# Side-chain swaps in a minibinder against a bacterial peroxiredoxin

A binder to this site on a bacterial thioredoxin-dependent peroxiredoxin faced a mixed chemical problem. Hydrophobic side chains on the target's helices and strands lay beside acidic ones, and burying the former risked stripping water from the latter without compensation. The starting design was a helical minibinder of 79 residues.

Target sequence: MLKPGDPAPDFELPNADFEVTRLADFTGEKNLVLYFYPKDDTPGCTIEALEFSDLLDEFEKLDTDIVGVSRDNCLSHGNFRDKHGLTIRLVSDIDGTLCEDYFVWREKEAHGEKRMGILRSTFIIDKAGKIAHAIYDVKPK

Starting binder: DELQVLYFIVQLLYYAQDFYEENPDSELARAFMRLRRRIVRRPVRRYLRRQARASGGDDEEEEEEEEEEEEEEEEEEEE

Predicted starting complex, target first:
């Protein structure tokens, strides 16, 4: 599991505009809130994305940008963004490598079956590219 | 410090989300989002004023003016 002081695992992934977003785009310039959510256009994930979008200007005042990660493709992310008016950037981790590198690809039990899924988690990465906060399983109990 | 303010904002965001899921009534949820934004703006402004003071040292007059503007914005939003 990632902890404060660890180097943030690198990434280079396509976003909803079919452009590449890289960790290096932020390092040296901005802090990054990198959050992982299970699936586009589900109720909980939609609320989460809307809240980040609503507060984006306050994050930007602190030299901080926000990127959401799921395994949905870029078309799905574009539709999700446009449907809800999201202002945050969404990137597609199609093969799941980023999710695994952040230790958020986890076994879940649902309907009596075990299946893999994204553990909803949020990371604050400082301007040096180091984990400042790692918040796994962010859903309150 | 800047990273602690970010952590506070993220924690508040997830606390609010749980509240939404338990109370989906949109009027109460919208009132809570207005309160949340007010709660976030003050520590962000305070941090930024502290950073400007460390750099140049002239922020007391600006701080008072900003607090007055914030109070006026709150009243307008509550209407």
């Amino acid at each position: 599991m990632l902890k404060p002081g660890d180097p943030a695992p690198d990434f280079e992934l396509p976003n909803a505009d079919f452009e590449v977003t890289r960790l290096a785009d932020f390092t040296g310039e901005k802090n990054l809130v990198l959050y992982f959510y299970p699936k586009d256009d589900t109720p909980g994930c939609t609320i989460e994305a809307l809240e980040f979008s609503d507060l984006l200007d306050e994050f930007e005042k602190l030299d901080t940008d926000i990127v959401g990660v799921s395994r949905d493709n870029c078309l799905s992310h574009g539709n999700f963004r446009d449907k809800h008016g999201l202002t945050i950037r969404l990137v597609s981790d199609i093969d799941g490598t980023l999710c695994e590198d952040y230790f958020v690809w986890r076994e879940k039990e649902a309907h009596g079956e075990k299946r893999m899924g994204i553990l909803r988690s949020t990371f604050i990465i400082d301007k040096a590219g180091k984990i400042a906060h790692a918040i796994y399983d962010v859903k309150p109990k | 410090d800047e990273l602690q303010v970010l952590y506070f904002i993220v924690q508040l965001l997830y606390y609010a989300q749980d509240f939404y899921e338990e109370n989906p009534d949109s009027e109460l949820a919208r009132a809570f989002m207005r309160l949340r934004r007010r709660i976030v703006r003050r520590p962000v402004r305070r941090y930024l004023r502290r950073q400007a003071r460390a750099s140049g040292g002239d922020d007391e007059e600006e701080e008072e003016e900003e607090e007055e503007e914030e109070e006026e914005e709150e009243e307008e939003e509550e209407e």

All complexes were modelled, and all binding outcomes were predicted from them rather than measured. Each variant was compared with its parent, the best design up to that point. Below, numbered positions belong to the binder, and labels such as F59 to the target.

## 1. Position 7

The first swap was Y to G at position 7, where the tyrosine on the first helix lay against H133 and I135. Predicted binding was weaker, and the starting design remained the parent. No reliable pose emerged. Glycine offers no side chain for packing and destabilizes helices, either of which could explain the loss.

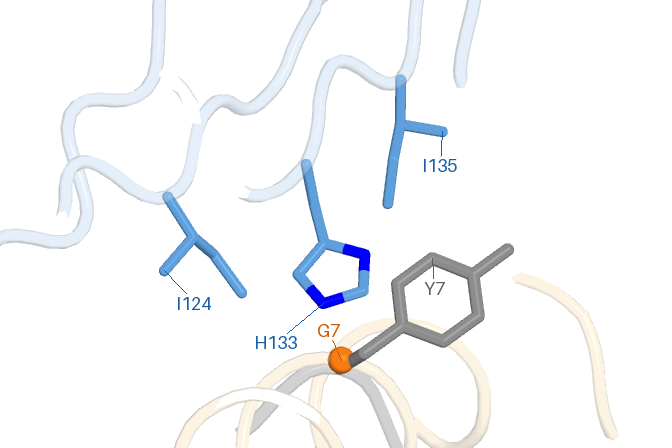
Y to G at position 7 beside I124, H133 and I135, with the old side chain gray, the new one orange and target residues blue. The close-ups each come from a single predicted structure, whose polar contacts are dashed; the text counts only contacts that most of the models share.

## 2. Positions 7, 13, 20 and 44

This variant combined Y to F at position 7, L to F at 13, Y to E at 20 and V to A at 44. The old residues had touched, respectively, H133 and I135; E51 and F52; I47, faintly; and K61 and L62. It was predicted to bind worse and was dropped. The complex was too uncertain to interpret, and no single swap could be blamed.

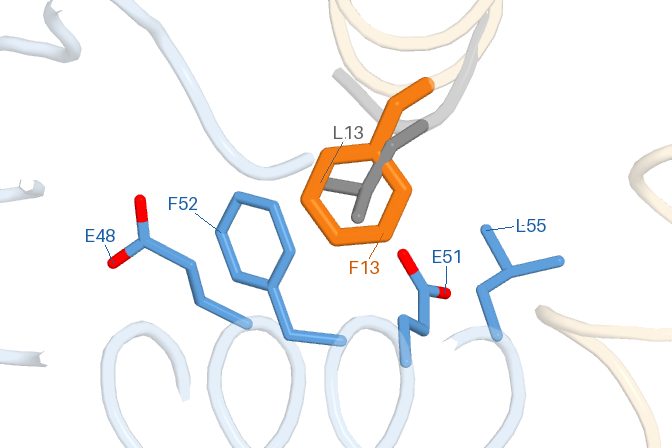
L to F at position 13, with E48, E51, F52 and L55.

## 3. Position 13

The swap L to Y at position 13 replaced the leucine resting on E51 and F52. Predicted affinity was lower, so the parent stood. No dependable pose was obtained, but both variants with a ring here had lost ground, suggesting limited room against the target helix.

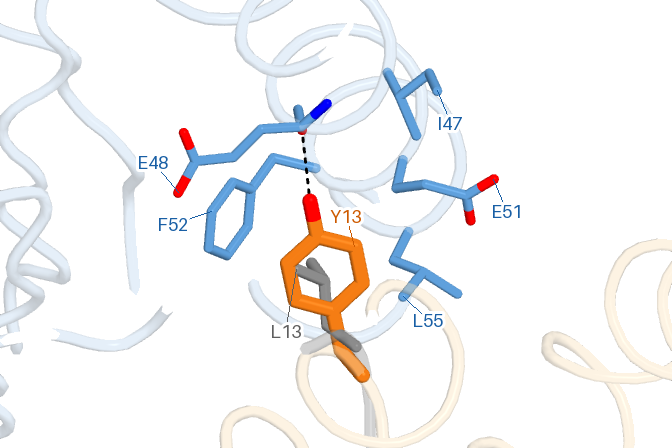
L to Y at position 13, with I47, E48, E51, F52 and L55.

## 4. Positions 7, 14 and 16

The swaps were Y to I at position 7, Y to L at 14 and A to F at 16. Tyrosine at 7 had met H133 and I135, tyrosine at 14 had hydrogen-bonded to E48 and T122 while touching F52 and V138, and alanine had grazed E51. The modelled interaction got stronger, and this variant became the parent.

Isoleucine packed against I124 and H133, leucine against T122 and I135, and phenylalanine found no lasting partner. Position 11 gained a hydrogen bond to H133. Hydrophobic packing on the strands may have outweighed the lost tyrosine hydrogen bonds, although no swap was isolated.

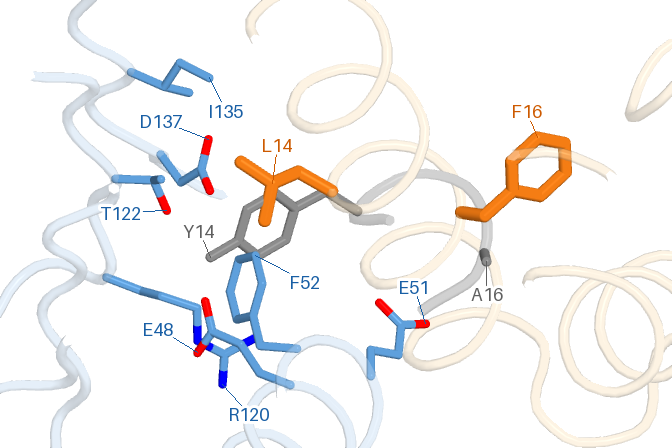
Y to L at position 14 and A to F at 16, with E48, E51, F52, T122 and I135.

## 5. Positions 3, 9 and 14

Here L to P at position 3 accompanied I to L at 9 and L to F at 14. The outgoing residues had contacted D126 and A132, F59, and T122 and I135, respectively. Predicted binding was far weaker, and the variant was discarded. It had no trustworthy pose; proline may have distorted the helix, or phenylalanine crowded the strands.

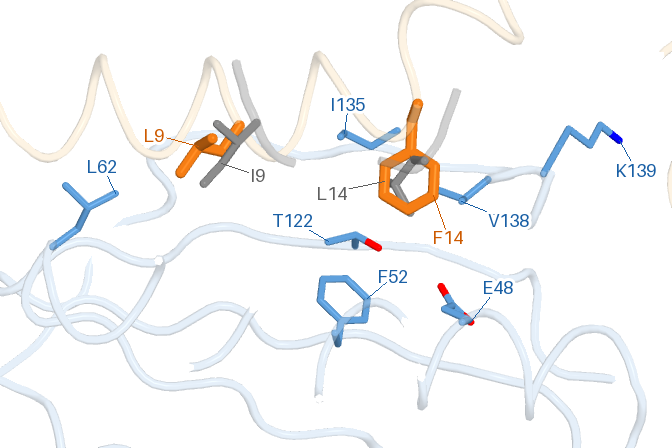
L to F at position 14 and I to L at 9, with F52, L62, T122 and I135.

## 6. Positions 7 and 17

This variant paired I to F at position 7 with Q to R at 17. Isoleucine had touched I124 and H133, while glutamine had lain against E48 and hydrogen-bonded to the G44 backbone. Predicted affinity was higher, and both swaps were carried forward.

Phenylalanine covered I124, H133 and I135, though position 11 lost its hydrogen bond. Arginine formed salt bridges with E48 and D137, despite the nearby positive charges of R120 and K139. Broader packing, charge pairing or both could have helped.

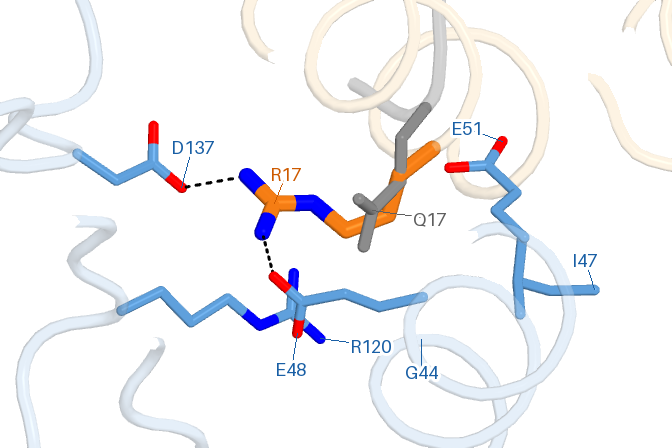
Q to R at position 17, with G44, E48, R120 and D137.

## 7. Position 62

The swap E to I at position 62 altered a third-helix residue with no persistent target contact. Predicted binding was essentially unchanged, and the parent was kept. Isoleucine also stayed clear of the target, which probably explained the indifference.

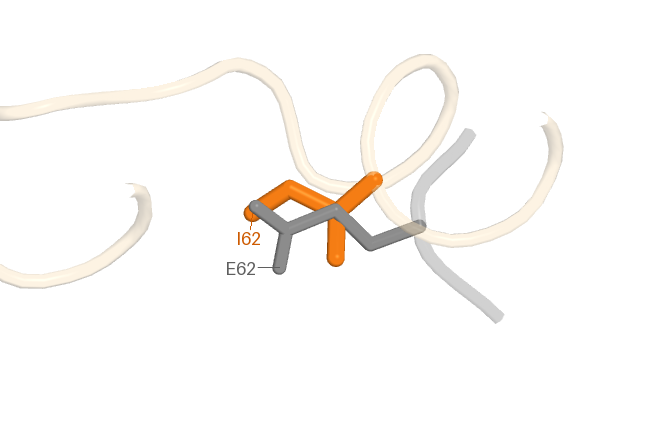
E to I at position 62, with no target residue near enough to draw.

## 8. Positions 2, 9 and 33

The swaps were E to M at position 2, I to M at 9 and M to L at 33. Glutamate had bonded to N31 and K127, touched L62 and sat near the like-charged D63. Isoleucine had touched F59, and position 33 had no regular partner. Predicted affinity stayed about level, so none was adopted.

Methionine at 2 kept only L62, methionine at 9 met E58 and F59, and leucine remained unengaged. Relief from repulsion by D63 may have offset the lost polar bonds.

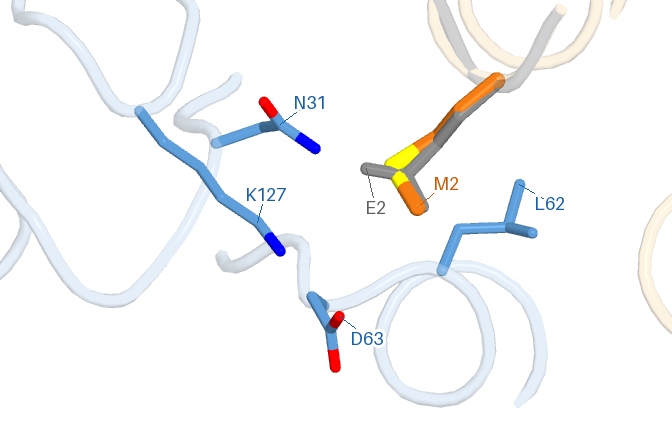
E to M at position 2, with N31, L62, D63 and K127.

## 9. Position 61

The swap E to Q at position 61 neutralized a third-helix glutamate that stood apart from the target. The modelled interaction remained much the same, as did the choice of parent. Glutamine made no stable contact either, so this charge seemed dispensable.

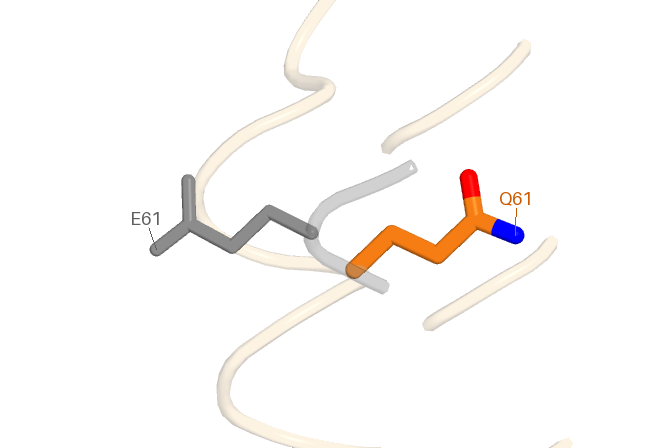
E to Q at position 61, with the old binder overlaid on the new pose and no target residue near enough to draw.

## 10. Positions 6, 20 and 41

This variant carried L to I at position 6, Y to M at 20 and R to A at 41. Leucine had nestled among N31, F59, L62, T64 and I124, tyrosine had touched I47, and arginine had paired with E58. It was predicted to bind about equally well and was not retained.

Isoleucine preserved leucine's contacts, and methionine reached I47 and E51. Alanine only brushed E58, but arginine at 37 took over the salt bridge, perhaps compensating.

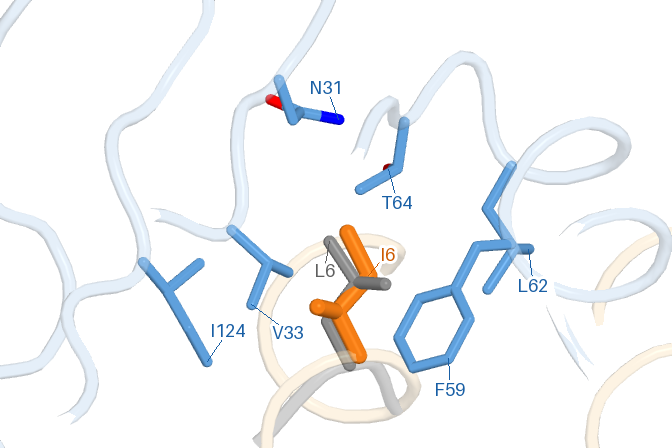
L to I at position 6, with N31, V33, F59, L62, T64 and I124.

## 11. Positions 16, 17 and 37

The swaps were F to V at position 16, R to K at 17 and R to Q at 37. Phenylalanine had skimmed E51, arginine at 17 had bridged E48 and D137, and arginine at 37 had paired with D57 and contacted L55 and the D54 backbone. Predicted binding was weaker, leaving the parent in place.

Valine still skimmed E51, but neither lysine nor glutamine retained the salt bridges, a plausible cause. Lysine kept the unfavorable proximity to R120 without arginine's broad, bridging guanidinium group.

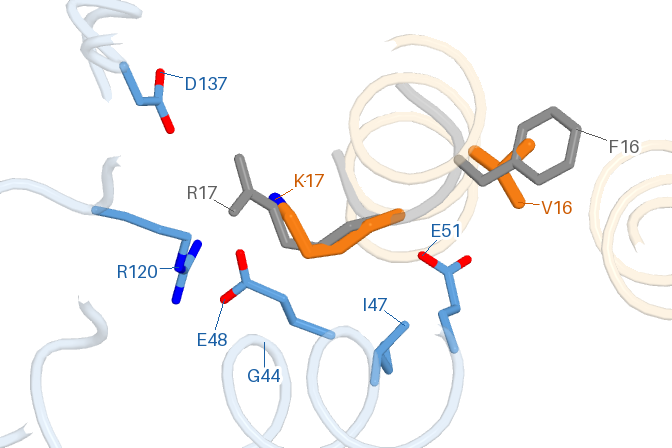
R to K at position 17 and F to V at 16, with E48, E51, R120 and D137.

## 12. Positions 6 and 47

The swap L to I at position 6, in the pocket around F59 and I124, came with Y to K at 47, where tyrosine had leaned on L62. The modelled interaction got weaker, and both were dropped. Isoleucine again held its contacts, whereas lysine disengaged. Lost cover over L62 was a likely, though unisolated, cause.

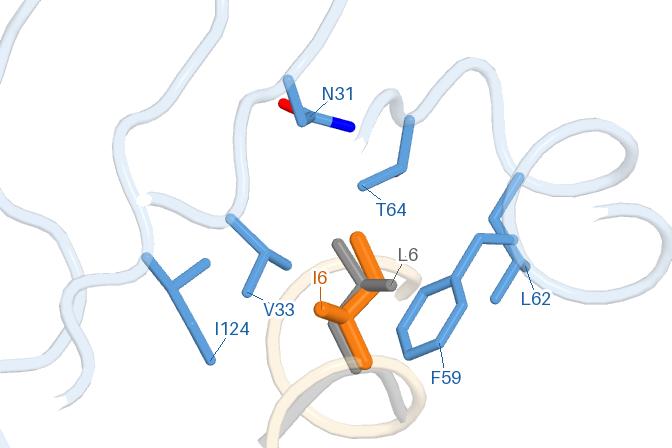
L to I at position 6, surrounded by N31, F59, L62, T64 and I124.

## 13. Positions 2, 13, 33 and 79

This variant combined E to M at position 2, L to I at 13, M to L at 33 and E to Q at 79. Glutamate at 2 had engaged N31, L62 and K127, leucine had packed against E51, F52, L55 and F59, and the others had no lasting contacts. It was predicted to bind better and became the parent.

Methionine touched only L62, isoleucine kept leucine's partners, position 33 grazed I47 and E51, and position 79 stayed free. The swaps at 2 and 33 had brought no net gain in variant 8, hinting at a better fit at 13, but the contacts did not establish this.

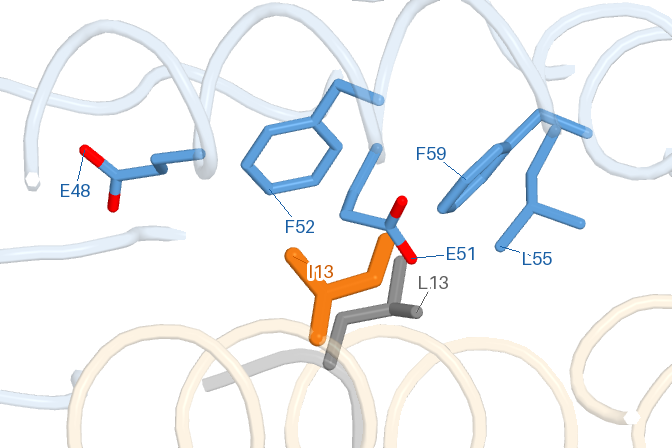
L to I at position 13, with E48, E51, F52, L55 and F59.

## 14. Positions 33 and 41

The swaps were L to F at position 33, which had lightly touched I47 and E51, and R to L at 41, which had sat near the like-charged K61. Predicted affinity was much lower, and the parent was retained.

Phenylalanine packed against I47 and L50, and leucine against L55, while position 36 lost contact with D54. Since removing arginine at 41 had been tolerated in variant 10, the added bulk may have displaced the second helix.

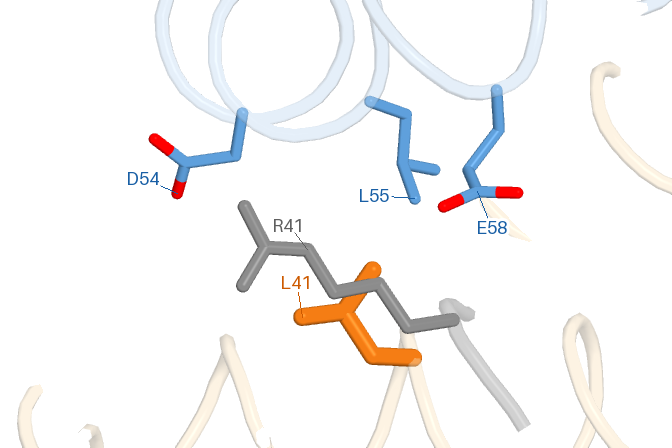
R to L at position 41 beside D54, L55 and E58, with the old binder overlaid on the new pose.

## 15. Position 9

The swap I to L at position 9 changed the branching of a side chain resting on F59. Predicted binding was weaker, so isoleucine stayed. Leucine still touched F59, and position 18 gained a salt bridge with K139; the contacts did not explain the decline.

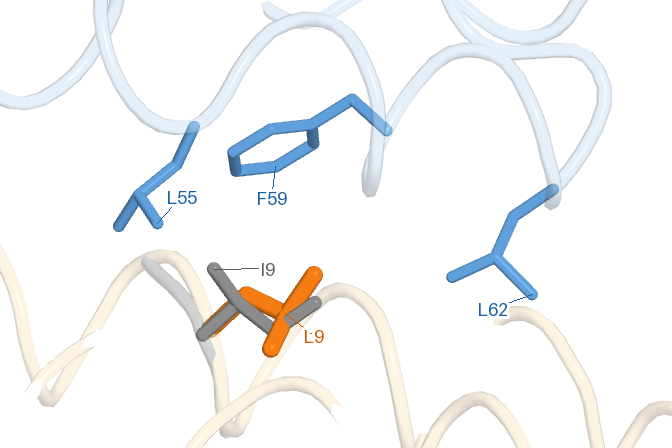
I to L at position 9, with L55, F59 and L62.

## 16. Positions 6, 14, 37 and 48

The swaps were L to I at position 6, L to A at 14, R to I at 37 and L to I at 48. The old residues had met, respectively, the F59 pocket; I135; D57 and the D54 backbone; and K61, marginally. The modelled interaction got far weaker, and the variant was set aside.

Position 6 lost F59, and alanine lost I135. Isoleucine at 37 touched D54 without arginine's polar bonds, while position 48 reached E58. Reduced packing and lost charge pairing may have compounded each other.

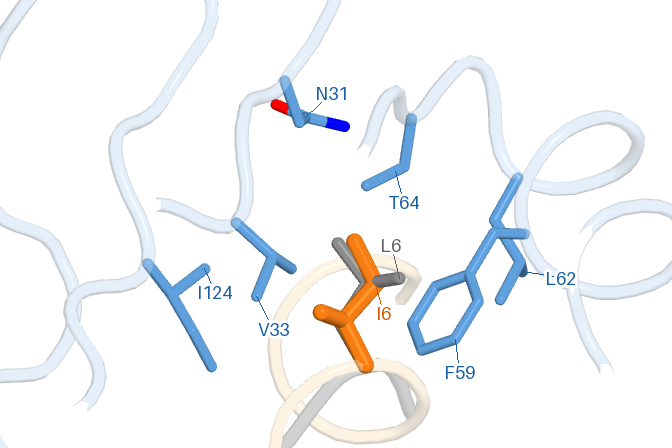
L to I at position 6, among N31, V33, F59, L62, T64 and I124.

## 17. Position 1

The swap D to S at position 1 changed a terminal residue without a steady target partner. Predicted affinity was higher, and serine was kept. It made no persistent contact either, so the interface offered no direct explanation. Removing a negative charge facing an acidic target may have helped.

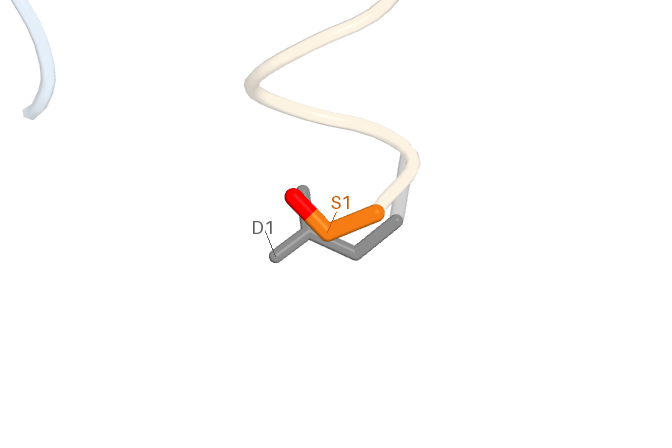
D to S at position 1, with no target residue near enough to draw.

## What the target asked of a binder

Variant 17 was the best design, and it was predicted to bind far better than the start, with a confidently modelled interface.

Final binder: SMLQVLFFIVQLILYFRDFYEENPDSELARAFLRLRRRIVRRPVRRYLRRQARASGGDDEEEEEEEEEEEEEEEEEEEQ

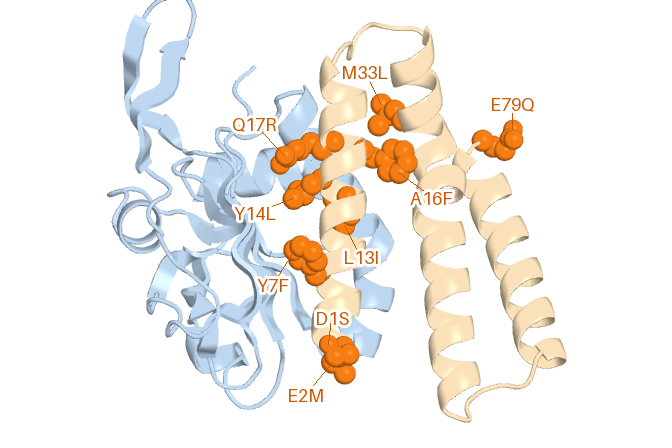
The whole final complex, with the target pale blue, the binder pale orange and side chains differing from the start as orange spheres.

The predictions favored a hydrophobic face along the first helix. Leucine at 6 occupied the pocket around F59, L62 and I124, and phenylalanine at 7 covered I124, H133 and I135. Aliphatic residues completed the face: leucine at 3 on A132, isoleucine at 9 on F59, valine at 10 on V33, F59 and T122, isoleucine at 13 on F52 and L55, and leucine at 14 on I135.

At the acidic border, the models favored arginine. Position 17 bridged E48 and D137, while on the second helix positions 36 and 37 paired with D54, and 45 with E58.

The predictions disfavored glycine at 7, tyrosine at 13 and leucine at 9, each tested alone. Evidence from combined swaps, and therefore less certain, argued against proline at 3, phenylalanine at 13, 14 or 33, alanine at 14, lysine at 17 or 47, and loss of arginine at 37.